Engineer: The site on this RNA polymerase sigma-70 factor from Butyricimonas faecalis has an aromatic, water-avoiding patch beside a stretch rich in acidic side chains. How does a 64-residue minibinder deal with both?

The target sequence is: MVCNTDDIANKQWVRGLRNQSHEVFEEIFKTFYADLYKFAYAYLMNENLAEDVVQDVFVAVWTSAESMPWDTNLKNYLYSSVKHGCLDYLKHLQVIDNNKEKLTEALIFSGTVEYEDNQELLEKVKLCLQELPEQQRKVLELKVFKGLNYREISQELSISEESVHTHVKRAYRYLRDSLPVIYIFILKYL

The starting binder is: VSFDDYDDADLSPAERRLLFAGRLFYDYQSERYSRSGNPEKRRAAVVRVLLRLRRAIARLRARR

Computed backbone of the complex, before any changes:
């Protein structure tokens, strides 16, 4: 039976954190910081706030590292911690009390609960992607449903990697503004 | 405000951990904005890291 590379790395990270290894903490930081920042930015739409939340999560992990349970899934723990930090901030600003049904907290909470194995959400994603301009839709369909990376998408669609990045960015902006649940779902597959 | 403001002889283990994390945050922000051509934004970003770090250390010292 072949061990998952992610499982091996995760065990080494948890062990290193419990031993207060500076090298392991730095490795975790370099591995996750940029993706966690993008995730926080999706909630907060503010560079400084997203940086603050992610930095606070890393401080919390580092300062309580000795007590981390051996069976911790570090990736899931980091993303959950960032999500909760973002929701706490948004709750403080009372953004959630807006009368629009797609308010950030309610939609993000629902999307978080529905991330795993939700066929209804997947169907909504497919329908919402139909509302995008053709190239934006094609790029996201390849990324989300076919699992292609940007280089593979570039080759499939015969456009530059820079154009792929531009189309992804525009599609994310549309989804974030219109259908935040779908946007958070798609960020899971980045 | 700089990391040189903290003498190694005066630091608790918890403070050393915070300073290490703060160094990583500082270096990340400095590199992230070094290519932007906006030195004011770079300076603001690293100053934010230093001020938040100073606040965190002060909170630890208040609990001593």
């Amino acid at each position: 039976m072949v061990c998952n590379t992610d499982d091996i790395a995760n065990k080494q990270w948890v062990r290193g954190l419990r031993n207060q290894s500076h090298e392991v903490f730095e490795e975790i930081f370099k591995t996750f910081y940029a993706d966690l920042y993008k995730f926080a930015y999706a909630y907060l739409m503010n560079e400084n706030l997203a940086e603050d939340v992610v930095q606070d999560v890393f401080v919390a992990v580092w300062t309580s590292a000795e007590s981390m349970p051996w069976d911790t899934n570090l990736k899931n723990y980091l993303y959950s911690s960032v999500k909760h930090g973002c929701l706490d901030y948004l709750k403080h600003l009372q953004v959630i009390d807006n009368n629009k049904e797609k308010l950030t907290e309610a939609l993000i909470f629902s999307g978080t609960v529905e991330y795993e194995d939700n066929q209804e959400l997947l169907e909504k994603v497919k329908l919402c992607l139909q509302e995008l301009p053709e190239q934006q839709r094609k790029v996201l369909e390849l990324k989300v449903f076919k699992g292609l990376n940007y280089r593979e998408i570039s080759q499939e669609l015969s456009i530059s990697e820079e154009s792929v990045h531009t189309h992804v960015k525009r599609a994310y902006r549309y989804l974030r503004d219109s259908l935040p649940v779908i946007y958070i779902f798609i960020l899971k597959y980045l | 405000v700089s990391f040189d403001d903290y003498d190694d002889a005066d630091l608790s283990p918890a403070e050393r951990r915070l300073l290490f994390a703060g160094r990583l945050f500082y270096d990340y922000q400095s590199e992230r904005y070094s290519r932007s051509g906006n030195p004011e934004k770079r300076r603001a970003a690293v100053v934010r890291v230093l001020l938040r770090l100073r606040r965190a250390i002060a909170r630890l010292r208040a609990r001593r």

Analyst: Its first helix lies across the aromatic patch, while its second presents basic side chains to the acids. Every structure and outcome here comes from computed predictions, with no affinity measured.

Engineer: The first round changes binder Arg32 to Gly and Arg48 to Gln. Arg32 rests against and hydrogen-bonds to target Tyr37 and forms a salt bridge with target Glu51. Arg48 touches target Asn48 and pairs with target Asp52. What happens?

Analyst: The variant is predicted to bind much more weakly. Gly32 makes no lasting contact, and Gln48 only grazes target Asn48. Binder Arg52 gains hydrogen bonds but loses its salt bridge to target Asp56. Removing positive charge opposite an acidic surface probably hurts, and glycine may also loosen the helix.

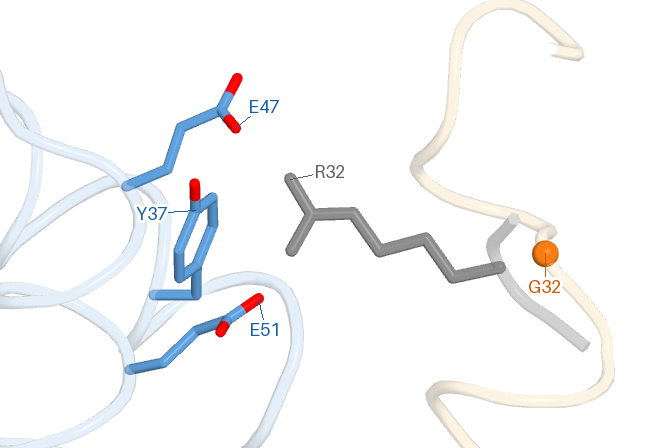
Binder Arg32 to Gly, with the old side chain in gray, the new residue in orange, and target Tyr37, Glu47 and Glu51 in blue. These views use one predicted model apiece and draw its polar contacts as dashes; the text goes by what most predictions agree on, which may be fewer bonds.

Engineer: Back on the starting binder, what about Arg17 to His with Tyr33 to Arg? Arg17 hydrogen-bonds to target Gln20 and lies against target Trp62, while binder Tyr33 hydrogen-bonds to target Glu47 and Glu51.

Analyst: The modelled interaction gets far weaker, and the binder cannot be placed reliably, so its new contacts are unknown. Histidine may lack the reach and charge of arginine, but either mutation could be responsible.

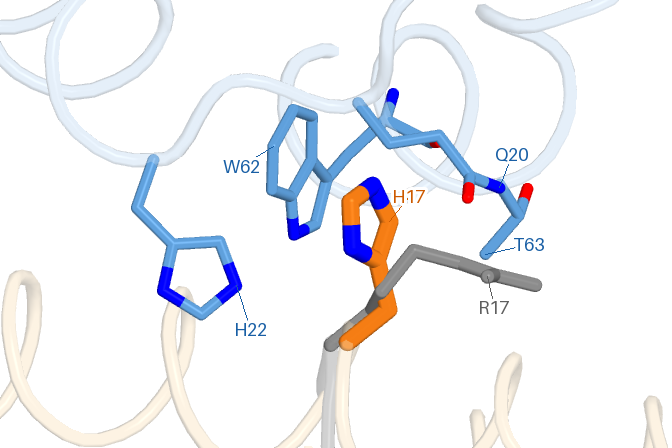
Binder Arg17 to His, with target Gln20, His22, Trp62 and Thr63.

Engineer: Next come binder Leu18 to Lys and Leu24 to Ile. Leu18 touches target Val59, and Leu24 sits against target Phe25, Glu26 and Phe29.

Analyst: That pair is predicted to diminish binding sharply, with no dependable arrangement of the complex. Lysine would bring charge to a nonpolar contact, and isoleucine branches next to the backbone, which suits a helix less well. Both are plausible costs.

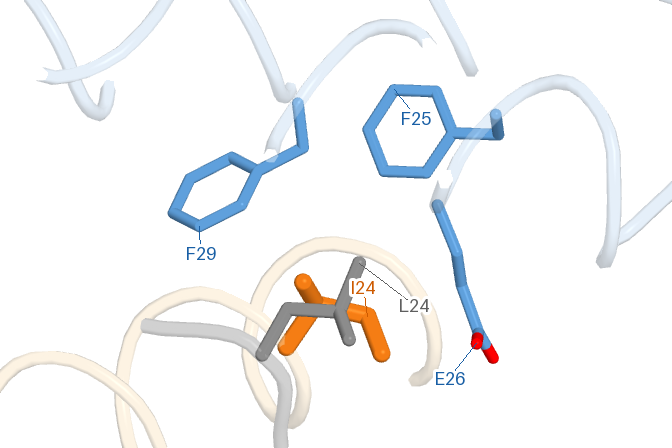
Binder Leu24 to Ile, with target Phe25, Glu26 and Phe29.

Engineer: Binder Phe25 nestles among target Phe29, Gln55, Phe58 and Val59. What follows from Phe25 to Asn, together with binder Arg32 to Glu at the contact with target Tyr37 and Glu51?

Analyst: Predicted binding is far weaker, and the binder's position is uncertain. Small, polar asparagine probably cannot replace a buried ring, and glutamate would face a like charge at target Glu51.

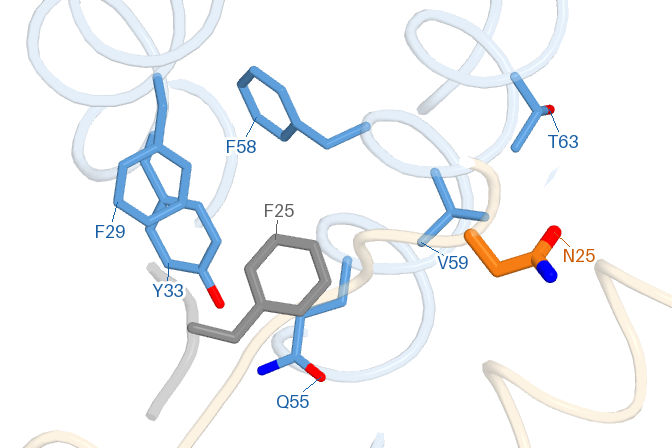
Binder Phe25 to Asn, laid onto the earlier design's pose, with target Phe29, Gln55, Phe58 and Val59 among the residues shown.

Engineer: Suppose those same binder residues, with the same starting contacts, change differently: Phe25 to Tyr and Arg32 to Gln.

Analyst: This version is also predicted to bind far more weakly, and no trustworthy placement emerges. Tyrosine keeps the ring but adds a hydroxyl that may be costly to bury, while glutamine cannot form a salt bridge. Their effects cannot be separated here.

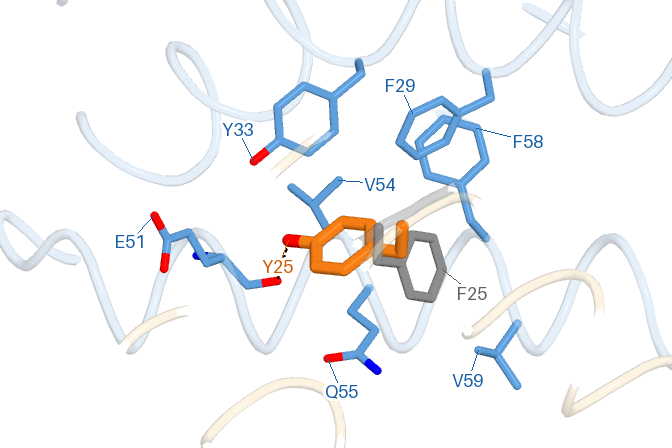
Binder Phe25 to Tyr, with target residues including Phe29, Val54, Gln55, Phe58 and Val59.

Engineer: How about binder Tyr28 to Arg and Leu51 to Arg? Tyr28 leans on target Phe29 and Tyr33, whereas Leu51, in the second helix, has no regular partner on the target.

Analyst: The modelled interaction weakens greatly. Arg28 still meets the same rings, and binder Gln29 gains a hydrogen bond to target Glu51. However, binder Tyr33 loses its bond to that glutamate, and binder Lys41 loses its salt bridge to target Glu47. Arginine may fit the aromatic surface less well, or replacing Leu51 may disturb the binder's fold.

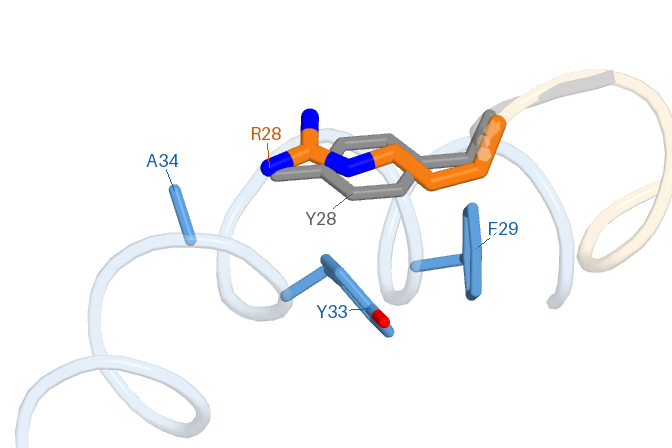
Binder Tyr28 to Arg, with target Phe29, Tyr33 and Ala34.

Engineer: Now the binder takes Arg17 to Lys and Lys41 to Arg. Arg17 contacts target Gln20 and Trp62, and Lys41, in the second helix, pairs with target Glu47.

Analyst: These mutations are predicted to boost binding, and both carry forward in the best design so far. Lys17 keeps the old contacts and adds a hydrogen bond to the backbone of target Trp62. Arg41 retains the salt bridge, and binder Gln29 gains a hydrogen bond to target Glu51. Charge is conserved, so the benefit probably comes from geometry, at either position or both.

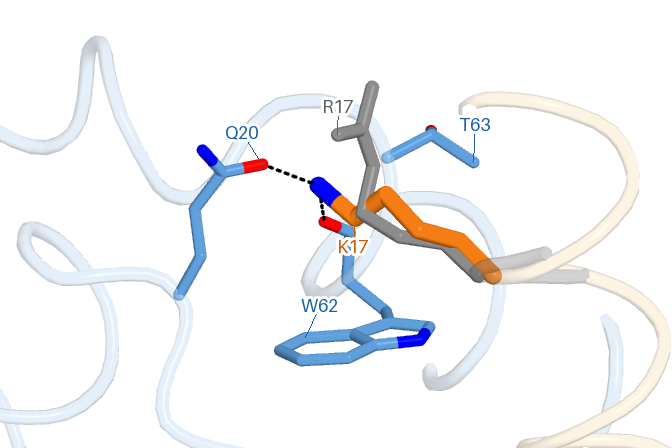
Binder Arg17 to Lys, with target Gln20, Trp62 and Thr63.

Engineer: From that design, the next round changes binder Tyr28 to His and Tyr33 to Gln. The former touches target Phe29 and Tyr33, and the latter hydrogen-bonds to target Glu47 and Glu51.

Analyst: Binding is predicted to be much weaker. His28 stays against the target's rings, but Gln33 holds no consistent contact. Glutamine may be too short to reach the acids, and histidine offers less nonpolar surface than tyrosine.

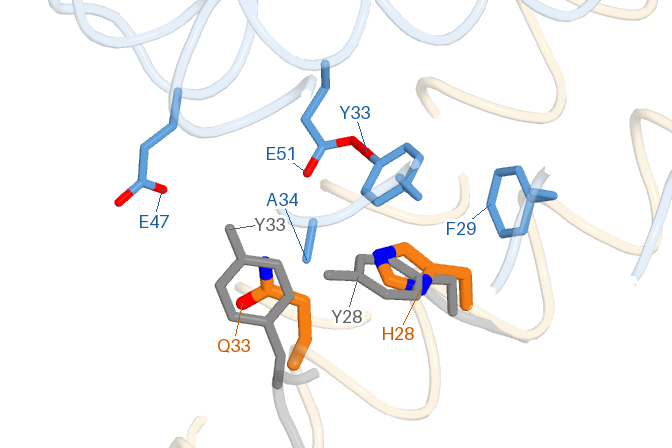
Binder Tyr28 to His and Tyr33 to Gln, with target Phe29, Tyr33, Ala34, Glu47 and Glu51.

Engineer: What of binder Ala21 to Pro and Arg32 to Lys? Ala21 sits against target Phe25, and Arg32 still engages target Tyr37 and Glu51.

Analyst: Together they are predicted to diminish binding greatly, leaving the complex without a reliable structure. Proline lacks the backbone hydrogen that a helix uses for bonding, so it may distort the main contact helix. That leaves open whether Lys32 alone would be tolerated.

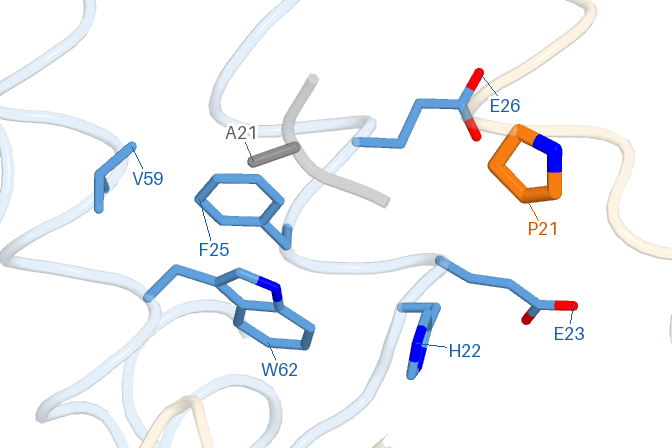
Binder Ala21 to Pro, laid onto the earlier design's pose, with target residues including His22, Phe25, Glu26 and Trp62.

Engineer: Another round pairs binder Arg32 to Asp with Arg48 to Gln. Arg32 has target Tyr37 and Glu51 as partners, and Arg48 has target Asn48 and Asp52.

Analyst: The modelled interaction becomes much weaker. Asp32 finds no stable partner, and Gln48 only brushes target Asn48. The lost salt bridges are a likely cause, and target Glu51 may also repel the aspartate.

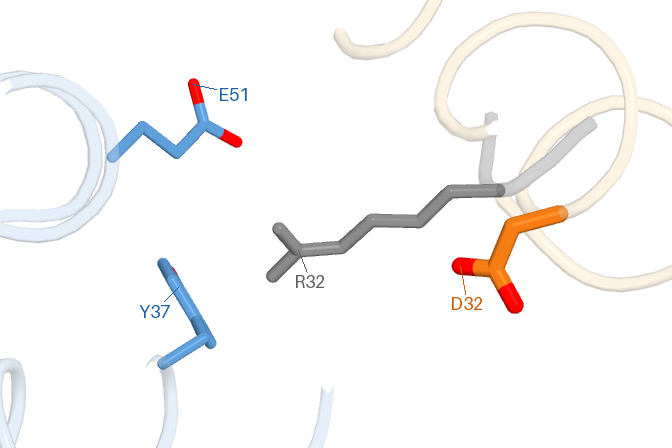
Binder Arg32 to Asp, with target Tyr37 and Glu51.

Engineer: And binder Phe20 to Ser with Phe25 to Met? Phe20 lies among target His22, Phe25 and Trp62, while binder Phe25 meets target Phe29, Gln55, Phe58 and Val59.

Analyst: That design is predicted to bind far more weakly. Ser20 hydrogen-bonds to target Trp62 but gives up the ring's packing, while Met25 keeps the same neighbours. Binder Leu18 picks up target Thr63, and binder Gln29 and Arg32 lose hydrogen bonds. The new contacts apparently cannot make up for the missing aromatic bulk.

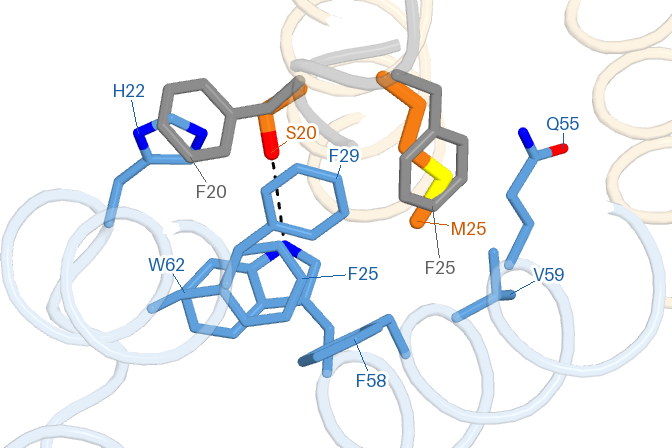
Binder Phe25 to Met and Phe20 to Ser, with target His22, Phe25, Phe29, Gln55, Phe58, Val59 and Trp62.

Engineer: Next are binder Tyr28 to Val and Arg52 to Lys. Tyr28 rests on target Phe29 and Tyr33, and Arg52 forms salt bridges with target Asp52 and Asp56.

Analyst: The pair is predicted to diminish binding. Both new residues keep the old partners, and Lys52 also touches target Gln55. Among other shifts, binder Arg48 moves its salt bridge from target Asp52 to Glu51, which loses its hydrogen bond with binder Gln29. The contacts do not clearly explain the decline, though valine may cover the rings less fully.

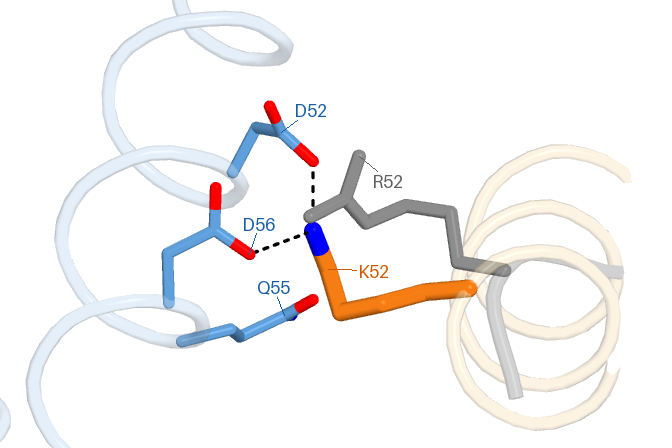
Binder Arg52 to Lys, with target Asp52, Gln55 and Asp56.

Engineer: What if binder Arg32 to Val accompanies Arg48 to Gln? The old contacts are again target Tyr37 and Glu51 for the first, and target Asn48 and Asp52 for the second.

Analyst: The modelled interaction gets weaker, and neither new residue stays in contact with the target. The loss is smaller than with Asp32 in an otherwise identical binder, which suggests that negative charge there adds a penalty beyond the missing contacts. The earlier glycine may have carried its own cost in flexibility.

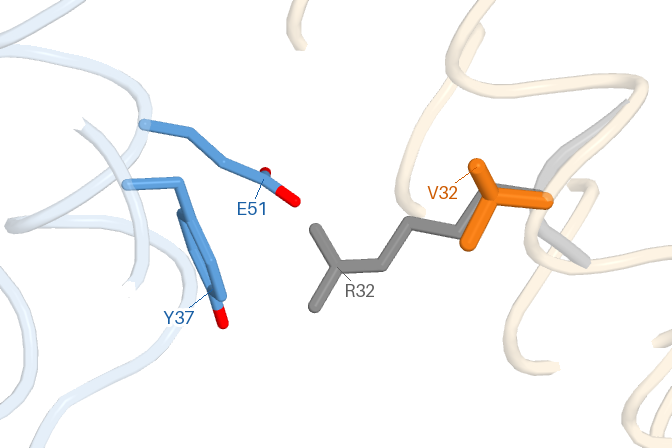
Binder Arg32 to Val, with target Tyr37 and Glu51.

Engineer: Then come binder Ser36 to Leu, at the end of the first helix, and Ala44 to Glu, in the second. Neither old residue has a persistent target contact.

Analyst: This variant is predicted to bind more tightly and becomes the best design so far, keeping both mutations. The backbone of Leu36 hydrogen-bonds to that of target Tyr150, and the backbone of binder Arg35 bonds to target Asn149. Glu44 has no regular target partner. Binder Arg41 loses its salt bridge to target Glu47 but bonds to target Asn48, binder Arg32 loses its hydrogen bond to target Tyr37, and binder Glu40 comes near the like charge of target Glu162. The wider interface probably outweighs those costs, although neither mutation can be credited alone.

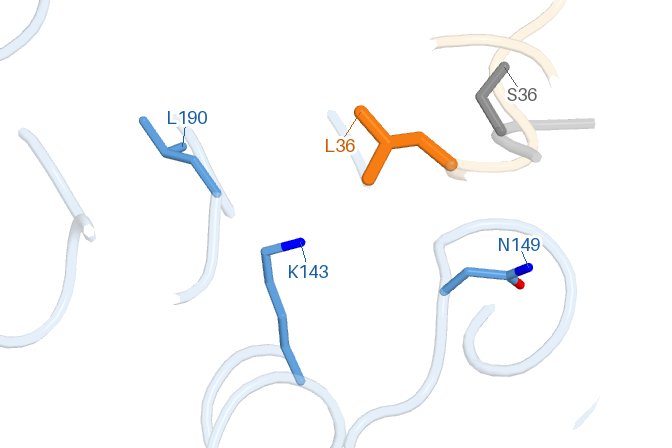
Binder Ser36 to Leu, with the old binder laid onto the new pose, near target Lys143, Asn149 and Leu190.

Engineer: On that binder, what about Leu18 to Pro and Arg41 to Tyr? Leu18 now only skims target Val59 and Thr63. Arg41 touches target Glu47, hydrogen-bonds to target Asn48 and pairs with target Glu51.

Analyst: Predicted binding falls steeply, and the binder has no convincing placement. Proline may disrupt the first helix, while tyrosine removes a positive charge facing the target's acids.

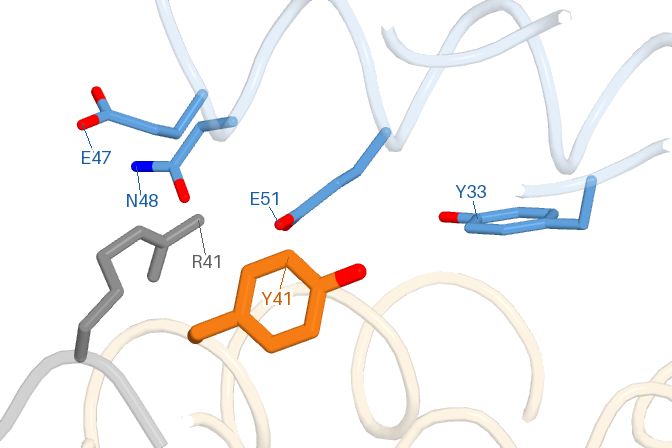
Binder Arg41 to Tyr, laid onto the earlier design's pose, with target Tyr33, Glu47, Asn48 and Glu51.

Engineer: Which design comes out best overall?

Analyst: The binder carrying Arg17 to Lys, Ser36 to Leu, Lys41 to Arg and Ala44 to Glu. It is predicted to bind far more tightly than the start, with a confidently modelled interface.

Its sequence is: VSFDDYDDADLSPAERKLLFAGRLFYDYQSERYSRLGNPERRREAVVRVLLRLRRAIARLRARR

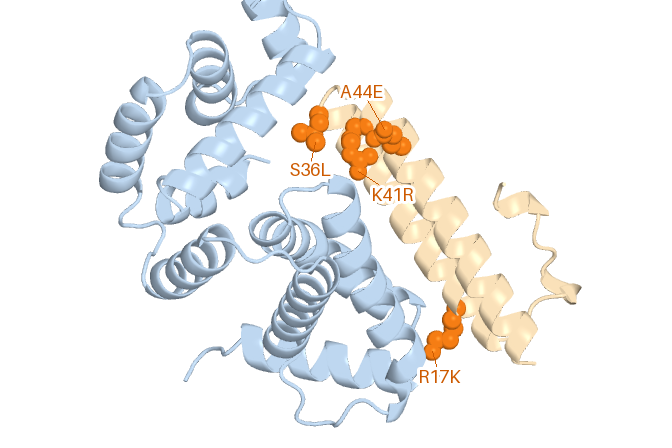
The whole final complex, with the target pale blue, the binder pale orange, and side chains that differ from the start as orange spheres.

Engineer: So what does this target want from a binder?

Analyst: The predictions favor an unbroken helix that covers the aromatic patch with binder Phe20, Phe25 and Tyr28, alongside small Ala21 and nonpolar Leu24. At one end, binder Lys17 bonds to target Gln20 and Trp62. Toward the other, binder Gln29 and Tyr33 hydrogen-bond to target Glu51, the long binder Arg32 lies on target Tyr37, and the backbone of binder Arg35 and Leu36 reaches target Asn149 and Tyr150. The acidic stretch suits positive side chains at binder positions 41, 48 and 52.

The predictions disfavor proline or glycine in the contact helix, smaller or more polar replacements for its rings, and removing or reversing positive charges that face the acids. Because the mutations come in pairs, these broad patterns are better supported than any verdict on a single substitution.